The target is the PvuRts1 I-like SET and RING associated domain-containing protein.

Target sequence: MSNSLIHEILKKKEITTDDRITFRTILDVISSLFTDENNISSLTGTYKISENEQVWFPNFVLDKNREKEILNGYATYPSKDLTKIFQVDTHKTTENRIKLSQKQKNLNLVVFGKFFEKEKIGYHFLGVFVFDRFADEDCKVMVYKRISKKCMLR

Starting nanobody, numbered sequentially rather than by an antibody scheme: QVQLQESGGGLVQAGDSLRLSCTTSGSSLSGLSVGWFRQAPGEEREFGASISWSGRTNYADSVKGRFTISRDNAKNTVYLQMNSLKAEDTAVYYCAADRGFNTDEEEVYPYWGQGTQVTVSS

Structure prediction before any mutation:
């Protein structure tokens, strides 16, 4: 990965899905794009940027493993056109899934998804997403939709 | 490994009815949710109808009231009864199955049939 790509992104103060940059670690994303200092205080789960904005680092299951991981009760993967993210969780009750969705209402998620396919291993910026809906009656499948291909950097 | 085979497609006139079948093999239908999707030439595949393992049904607005999905677990078959067919119903119809989700999201379904052509002429 070239530092020249990161410098161009920082100069224009935005990252887009067209930038084609790949990060190896969550730390690389945060230190490169979301802090001007070496003070990295939160590297677990989602990372709050503002009242209504967090960074999300989902691990995407391999396409060939999708059925197996769904049967094991947990899978996160994007749609083929990358406009949606599906989050399957059969370990939680419908009530707890609904409560989680309510906490995500009006929350913009800046997504850097981790791919495990050989040709694109690593974290890729996919855009800004919001929780959209449950795809099923028992609320086992959360659907997030992309609302922007770009995110402004501070 | 679940295998699905559609049948019952063909050429019909507008206003006619047609019944599609989706037969499962390699696993019992009784534990599966099944959806019907369709794809017209040059268009994205779209949801038509689905039925859960327990018999709960969902329909796309474009077919609600005209299509009826049903299941016969003893025959390992899901049916799509299509009434009052219109030219815009012309498409390849696919059945799909998963283990537990009754959903209109095609990318949740791991198992798919090969499709059957339905052509509605005026």
């Amino acid at each position: 990965m070239s530092n020249s790509l990161i410098h161009e992104i920082l100069k224009k103060k935005e990252i887009t899905t067209d930038d084609r940059i790949t990060f190896r670690t969550i730390l690389d994303v945060i230190s490169s794009l979301f802090t001007d200092e070496n003070n990295i205080s939160s590297l677990t789960g989602t990372y709050k940027i503002s009242e209504n904005e967090q960074v999300w680092f989902p691990n995407f299951v391999l396409d060939k493993n999708r059925e197996k991981e769904i049967l094991n009760g947990y899978a996160t993967y994007p749609s083929k056109d990358l406009t949606k993210i599906f989050q399957v969780d059969t370990h939680k009750t419908t009530e707890n899934r609904i409560k989680l969705s309510q906490k995500q209402k009006n929350l913009n998620l800046v997504v850097f998804g981790k791919f495990f396919e050989k040709e694109k291993i690593g974290y890729h910026f996919l855009g800004v997403f919001v929780f959209d809906r449950f795809a099923d009656e028992d609320c086992k499948v959360m659907v997030y939709k992309r609302i922007s291909k770009k995110c402004m950097l501070r | 490994q679940v295998q699905l085979q559609e049948s019952g497609g063909g050429l019909v006139q507008a206003g006619d009815s047609l019944r599609l079948s989706c037969t499962t093999s390699g696993s019992s239908l009784s534990g599966l949710s099944v959806g019907w999707f369709r794809q017209a030439p040059g268009e994205e595949r779209e949801f038509g109808a689905s039925i859960s393992w327990s018999g709960r049904t969902n329909y796309a607005d474009s077919v609600k009231g005209r299509f009826t999905i049903s299941r016969d677990n003893a025959k390992n078959t899901v049916y799509l009864q299509m009434n009052s067919l219109k030219a815009e119903d012309t498409a390849v119809y696919y059945c799909a199955a998963d283990r537990g989700f009754n959903t209109d999201e095609e990318e949740v379904y791991p198992y798919w049939g090969q499709g059957t052509q339905v052509t509605v002429s005026s």

All structures and changes in binding described here are computational predictions, and none has been confirmed by measurement.

## Trial 1: Position 107

The first mutation puts aspartate in place of Glu107 in the binder's CDR3 loop. The glutamate rests against target Ser79 and Phe86 and hydrogen-bonds to the Lys80 backbone, while its own backbone bonds to Tyr77. When aspartate is introduced, predicted binding is greatly weakened, and the starting design remains the current lead. The variant cannot be placed reliably on the target, so contacts offer no explanation.

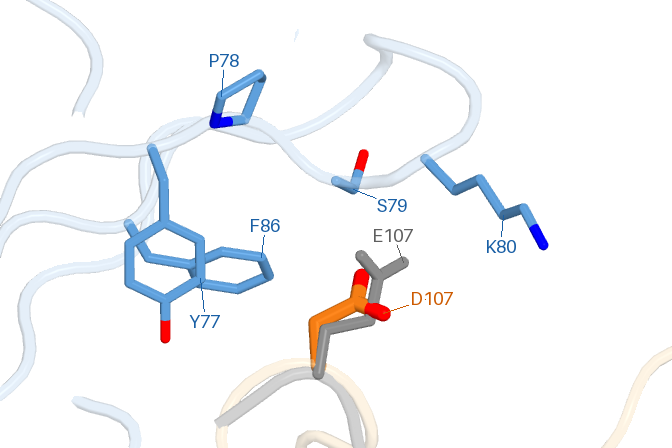
Aspartate (orange) in place of Glu107 (gray), with target Tyr77, Ser79, Lys80 and Phe86 in blue. In every panel, a dashed line is a polar contact in that particular model; the description keeps to bonds found in a majority of the models.

## Trial 2: Positions 98, 100 and 108

CDR3 receives asparagine in place of Asp98 and leucine in place of both Gly100 and Val108. Of the old residues, only Val108 steadily touches the target, at Val141. Predicted engagement intensifies greatly, and this variant becomes the current lead.

Leu100 reaches the target's helical Ile70 and Leu71, Leu108 retains Val141, and Asn98 has no stable partner. Binder Thr103 stops packing against target Ala135, and Glu107 loses its bond to target Tyr77. Added hydrophobic burial plausibly outweighs these losses, although no mutation can be credited individually.

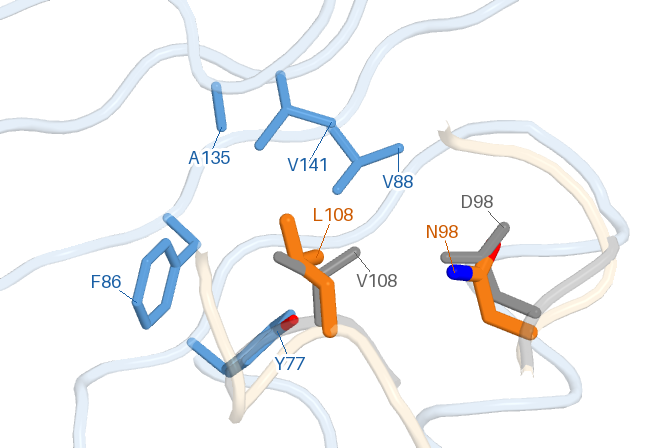
Leucine in place of Val108 and asparagine in place of Asp98, with target Phe86, Val88 and Val141.

## Trial 3: Position 107

Aspartate in place of Glu107 is now tried in the new lead, where the glutamate contacts target Ser79, Phe86 and the Lys80 backbone. Taken on its own, the mutation appears binding-neutral in the prediction and is not kept. Aspartate preserves the packing and trades the Lys80 hydrogen bond for a backbone bond to target Tyr77, possibly an even exchange. The contrast with the first trial suggests that tolerance depends on the surrounding loop.

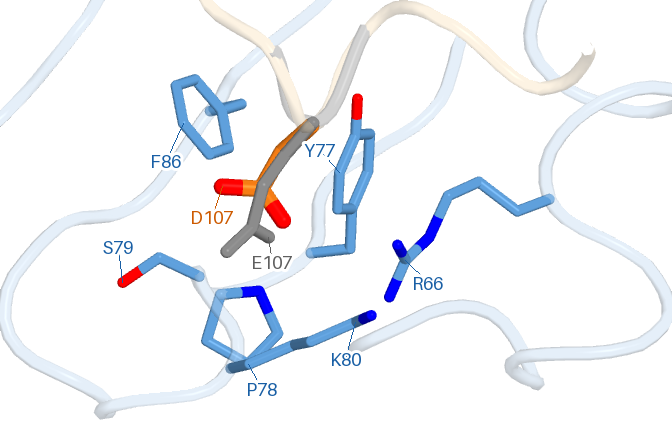
Aspartate in place of Glu107, with target Tyr77, Ser79, Lys80 and Phe86.

## Trial 4: Position 53

This trial puts arginine in place of Trp53, a CDR2 residue without persistent target contact. When it is introduced into the current lead, predicted binding improves, and the mutation is carried forward. Arg53 likewise makes no lasting contact, so the modelled interface does not account for the gain.

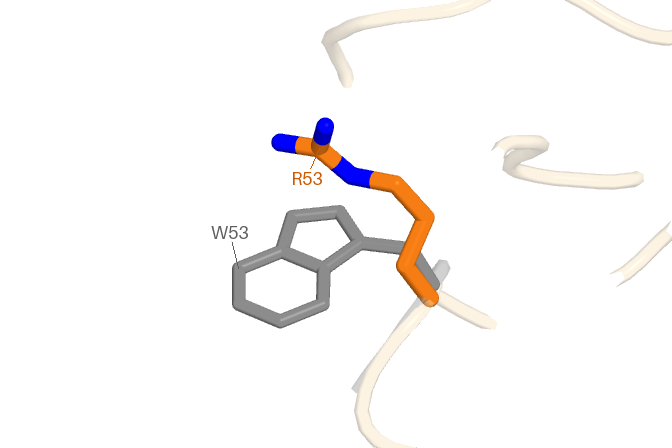
Arginine in place of Trp53, with no target residue near enough to be drawn.

## Trial 5: Position 107

With Arg53 present, aspartate again stands in place of Glu107, which still touches target Ser79, Phe86 and the Lys80 backbone. Computed engagement persists essentially unchanged, and the glutamate stays. Here aspartate keeps those contacts and adds the backbone bond to target Tyr77, while binder Glu105 gains packing against target Lys84. Additional contacts evidently need not yield a better prediction.

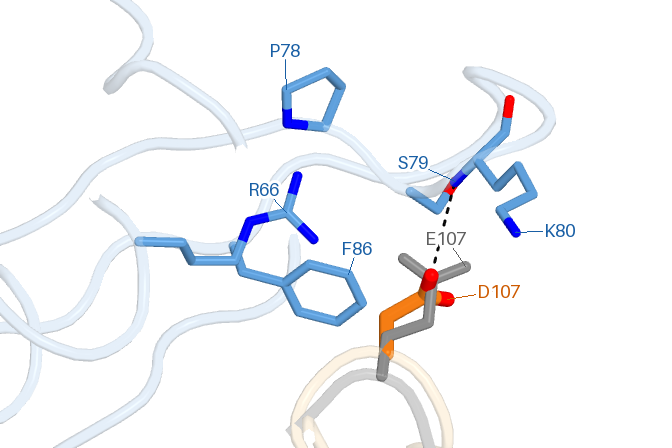
Aspartate in place of Glu107, beside target Ser79, Lys80 and Phe86.

## Trial 6: Position 58

CDR2 takes arginine in place of Asn58, which has no consistent partner on the target. By itself, the mutation is predicted to be binding-neutral, and it is not adopted. Arg58 lies near target Arg133, a pairing of positive charges that brings no evident benefit or penalty.

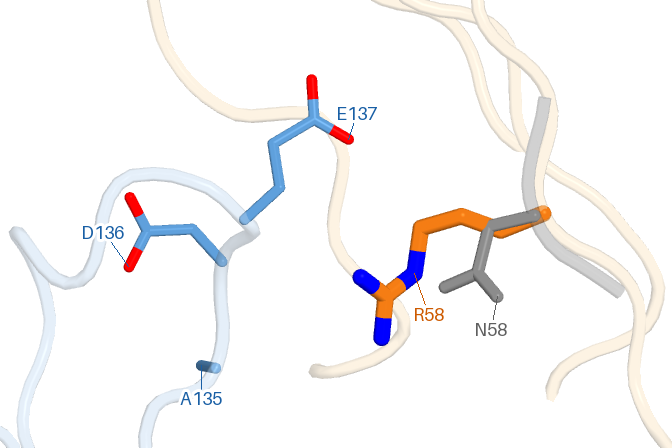
Arginine in place of Asn58, with target Ala135, Asp136 and Glu137.

## Trial 7: Positions 31, 107 and 110

This variant combines arginine in place of Gly31 in CDR1 with aspartate in place of Glu107 and alanine in place of Pro110 in CDR3. Gly31 has no regular contact, Glu107 meets target Ser79, Lys80 and Phe86, and Pro110 leans on target Glu67. When all three are introduced, predicted binding is left essentially unchanged, and the current lead stands.

Arg31 finds no partner, Asp107 exchanges the bond to target Lys80 for one to Tyr77, and Ala110 still touches Glu67. The smaller CDR3 residues may suffice because they preserve the packing.

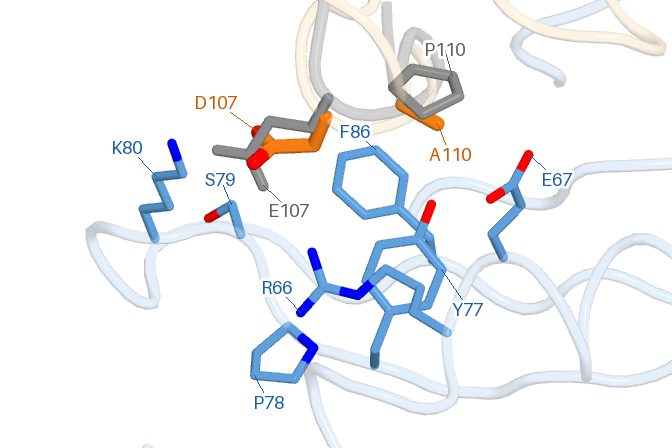
Aspartate in place of Glu107 and alanine in place of Pro110, with target Glu67, Tyr77, Ser79 and Phe86.

## Trial 8: Positions 99, 102 and 107

CDR3 receives lysine in place of Arg99, leucine in place of Asn102 and phenylalanine in place of Glu107. Arg99 lies against target Leu71, Asn102 only grazes target Ala135 through Glu137, and Glu107 contacts target Ser79, Lys80 and Phe86. Modelled engagement wanes sharply, and the variant is discarded.

Lys99 keeps Leu71 and adds a salt bridge to target Glu67, while Leu102 remains peripheral. Phe107 retains the packing, but its ring cannot hydrogen-bond to the Lys80 backbone. Since aspartate can forgo that bond harmlessly, added bulk or lost charge is a likelier cause, though the other mutations may contribute.

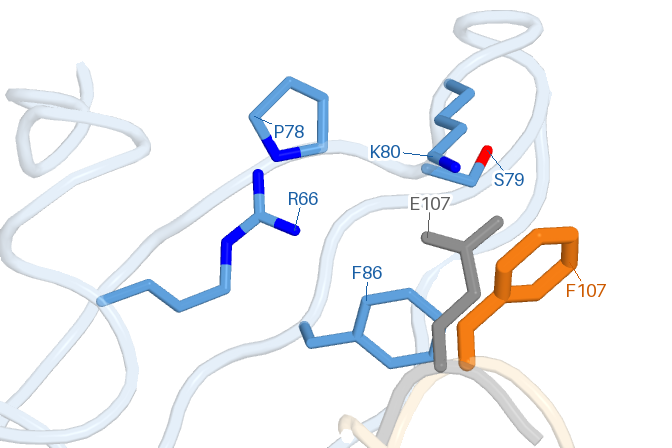
Phenylalanine in place of Glu107, with target Ser79, Lys80 and Phe86.

## Trial 9: Position 100

The mutation is tryptophan in place of Leu100, the CDR3 residue lying across target Ile70 and Leu71. Taken alone, it appears to disfavor predicted binding, so leucine is retained. Trp100 touches target Glu67 and Ile70 but misses Leu71, which also loses its contact with binder Arg99. The large indole probably fits this helical surface less well than a compact aliphatic group.

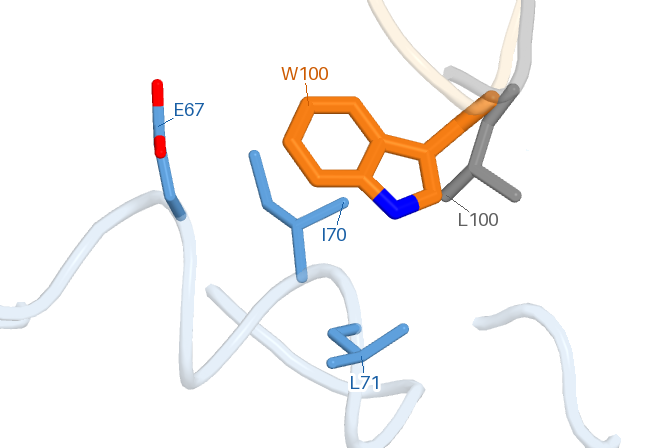
Tryptophan in place of Leu100, with target Glu67, Ile70 and Leu71.

## Trial 10: Position 105

Glutamine is tried in place of Glu105, a CDR3 residue that forms salt bridges with target Lys84 and Arg133 and nestles against Phe86, Arg133 and Ala135. When the amide is introduced, predicted binding is weakened, and the current lead is kept. Gln105 hydrogen-bonds to Lys84 and still touches Phe86 and Ala135, but the salt bridges disappear, as does the bond from binder Glu107 to target Lys80. Because the two side chains are similar in size, lost charge is the likely cause.

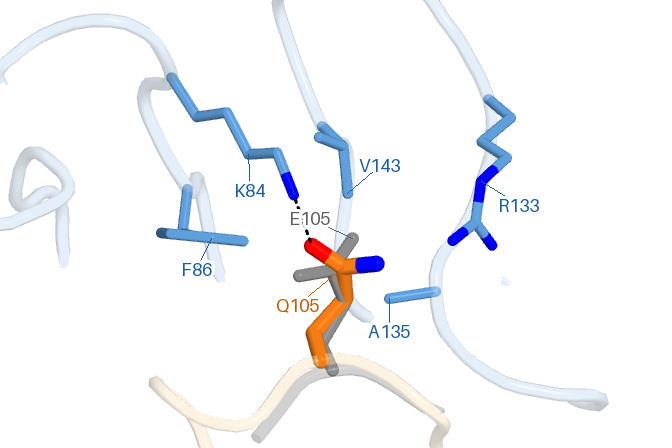
Glutamine in place of Glu105, with target Lys84, Phe86 and Arg133.

## Trial 11: Positions 100, 103 and 111

This trial puts glycine in place of Leu100, asparagine in place of Thr103 and lysine in place of Tyr111. These CDR3 residues respectively cover target Ile70 and Leu71, hydrogen-bond to the Ala135 backbone, and both touch and hydrogen-bond to Glu67. Predicted engagement falls steeply, and none of the mutations is kept.

Gly100 merely brushes Leu71, Asn103 touches Ala135 without the hydrogen bond, and Lys111 fails to hold Glu67 despite its complementary charge. Binder Phe101 and Pro110 also release target Ile70 and Glu67, respectively. New contacts with target Ala135, Asp138 and Lys140 apparently cannot offset this retreat from the helix, though each mutation's share is unresolved.

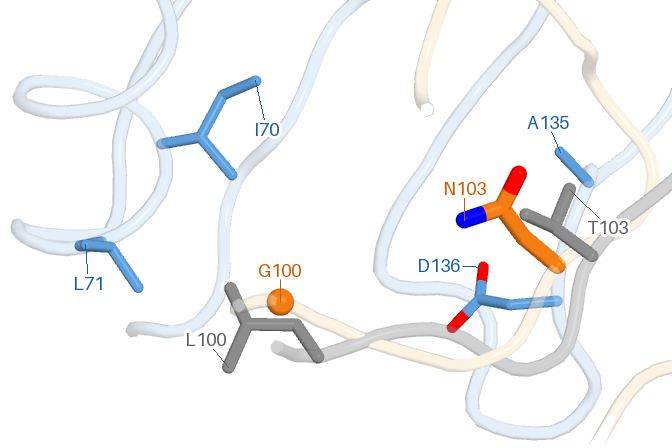
Glycine in place of Leu100 and asparagine in place of Thr103, with target Ile70, Leu71 and Ala135.

## Trial 12: Position 101

CDR3 takes leucine in place of Phe101, which sits among target Ile70, Val88, Thr90, Asp136 and Val141. On its own, this mutation is predicted to disfavor binding strongly, and it is rejected. Leu101 reaches Asp136, Lys140 and Val141 but gives up Ile70, Val88 and Thr90. Binder Leu100 and Glu105 also lose some packing, although Arg56 and Glu107 gain contacts. The broad aromatic ring seems to span a site that leucine cannot fill.

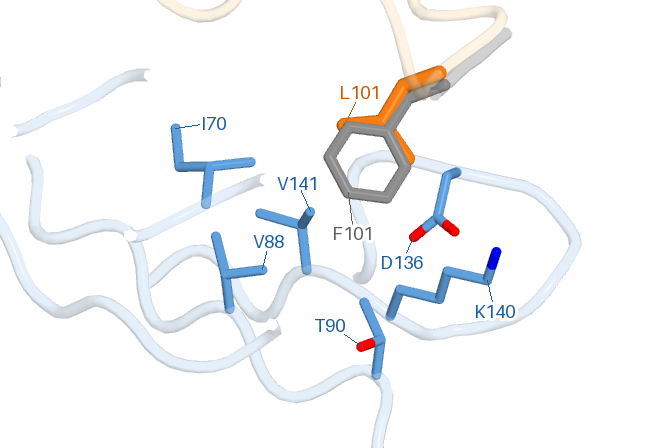
Leucine in place of Phe101, with target Ile70, Val88, Thr90 and Val141.

## Trial 13: Positions 99, 107 and 111

Here CDR3 carries tyrosine in place of both Arg99 and Glu107, and leucine in place of Tyr111. On the target, the arginine touches Leu71, the glutamate meets Ser79, Lys80 and Phe86, and the original tyrosine holds Glu67. When these mutations are introduced, computed binding is greatly weakened, and the current lead stands.

Tyr99 contacts Glu67 and Leu71, Tyr107 keeps the packing without the Lys80 bond, and Leu111 has no stable contact. Both an aromatic residue at 107 and the loss of Tyr111 echo earlier unfavorable combinations, but neither is tested alone.

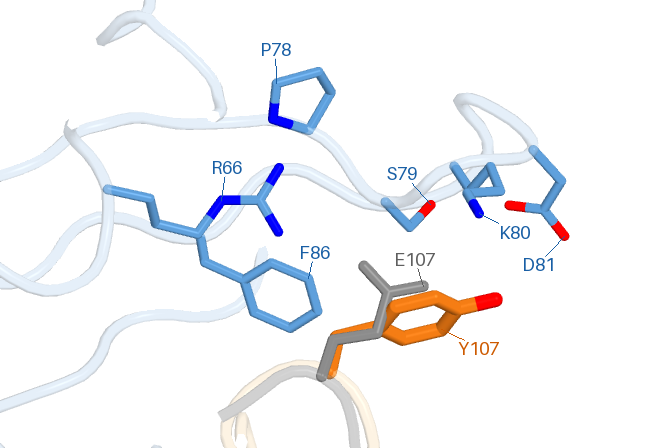
Tyrosine in place of Glu107, with target Ser79, Lys80 and Phe86.

## Trial 14: Position 108

The mutation is glycine in place of Leu108, the CDR3 residue resting on target Val141. Predicted engagement wanes severely, and leucine stays. No trustworthy bound arrangement emerges, so lost hydrophobic contact and a more flexible loop are only possible explanations.

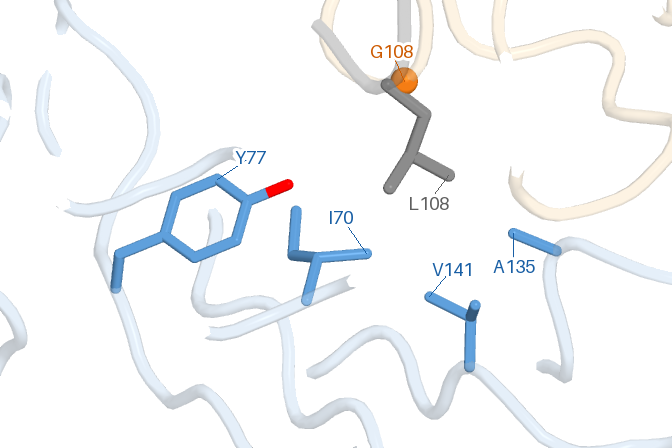
Glycine in place of Leu108, overlaid on the current lead's pose, with target Ile70, Tyr77, Ala135 and Val141.

## Trial 15: Position 105

Methionine is tried in place of Glu105, the CDR3 acid bridging target Lys84 and Arg133. Taken on its own, it appears to disfavor binding in the prediction and is not kept. Met105 packs against target Lys84, Phe86, Arg133, Ala135 and Val143, while binder Glu107 exchanges its bond to target Lys80 for a salt bridge with Lys84. Together with the glutamine result, this suggests that neither packing nor neutral hydrogen bonding replaces the charge at 105.

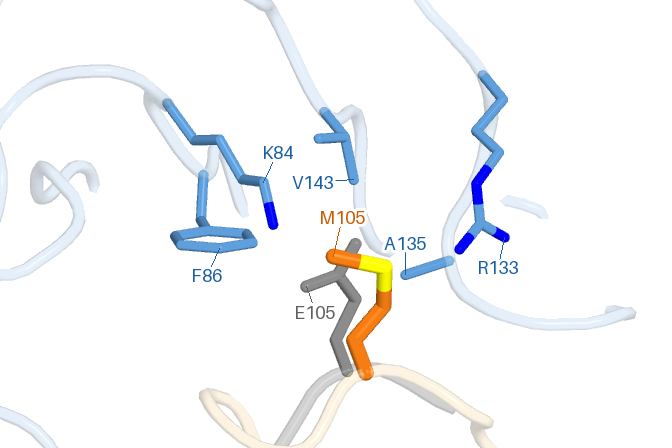
Methionine in place of Glu105, with target Lys84, Phe86, Arg133 and Val143.

## The final design and the target's preferences

The best design is the lead from trial 4, with arginine in place of Trp53, asparagine in place of Asp98, and leucine in place of Gly100 and Val108. Its interface is confidently modelled, and it is predicted to bind far better than the starting nanobody.

Final sequence: QVQLQESGGGLVQAGDSLRLSCTTSGSSLSGLSVGWFRQAPGEEREFGASISRSGRTNYADSVKGRFTISRDNAKNTVYLQMNSLKAEDTAVYYCAANRLFNTDEEELYPYWGQGTQVTVSS

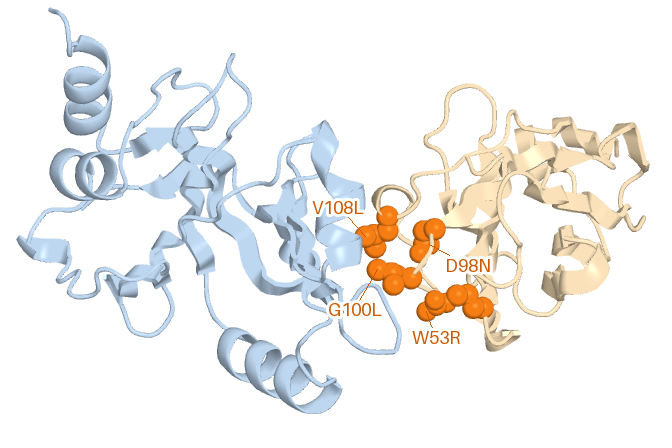
The final complex, with the target pale blue, the binder pale orange and the mutated side chains as orange spheres.

The predictions favor an interface carried by CDR3, with a hydrophobic center: phenylalanine at 101 spanning target Ile70, Val88 and Val141, leucine at 108 against Val141, and leucine at 100 on Ile70 and Leu71. Beside it, they favor glutamate at 105, paired with target Lys84 and Arg133. Glutamate also suits 107, where aspartate is tolerated only in the remodelled loop, and arginine is preferred to tryptophan at 53 for reasons the contacts do not reveal.

Binder Arg56, Thr103, Asp104 and Tyr111 add polar links to target Glu137, Ala135, Arg133 and Glu67, respectively, although their individual contributions are untested. The predictions argue against neutralizing 105, shrinking 101 to leucine or 108 to glycine, and enlarging 100 to tryptophan. Less certainly, because the evidence comes from combined mutations, they also discourage aromatic residues at 107 and the replacement of Tyr111.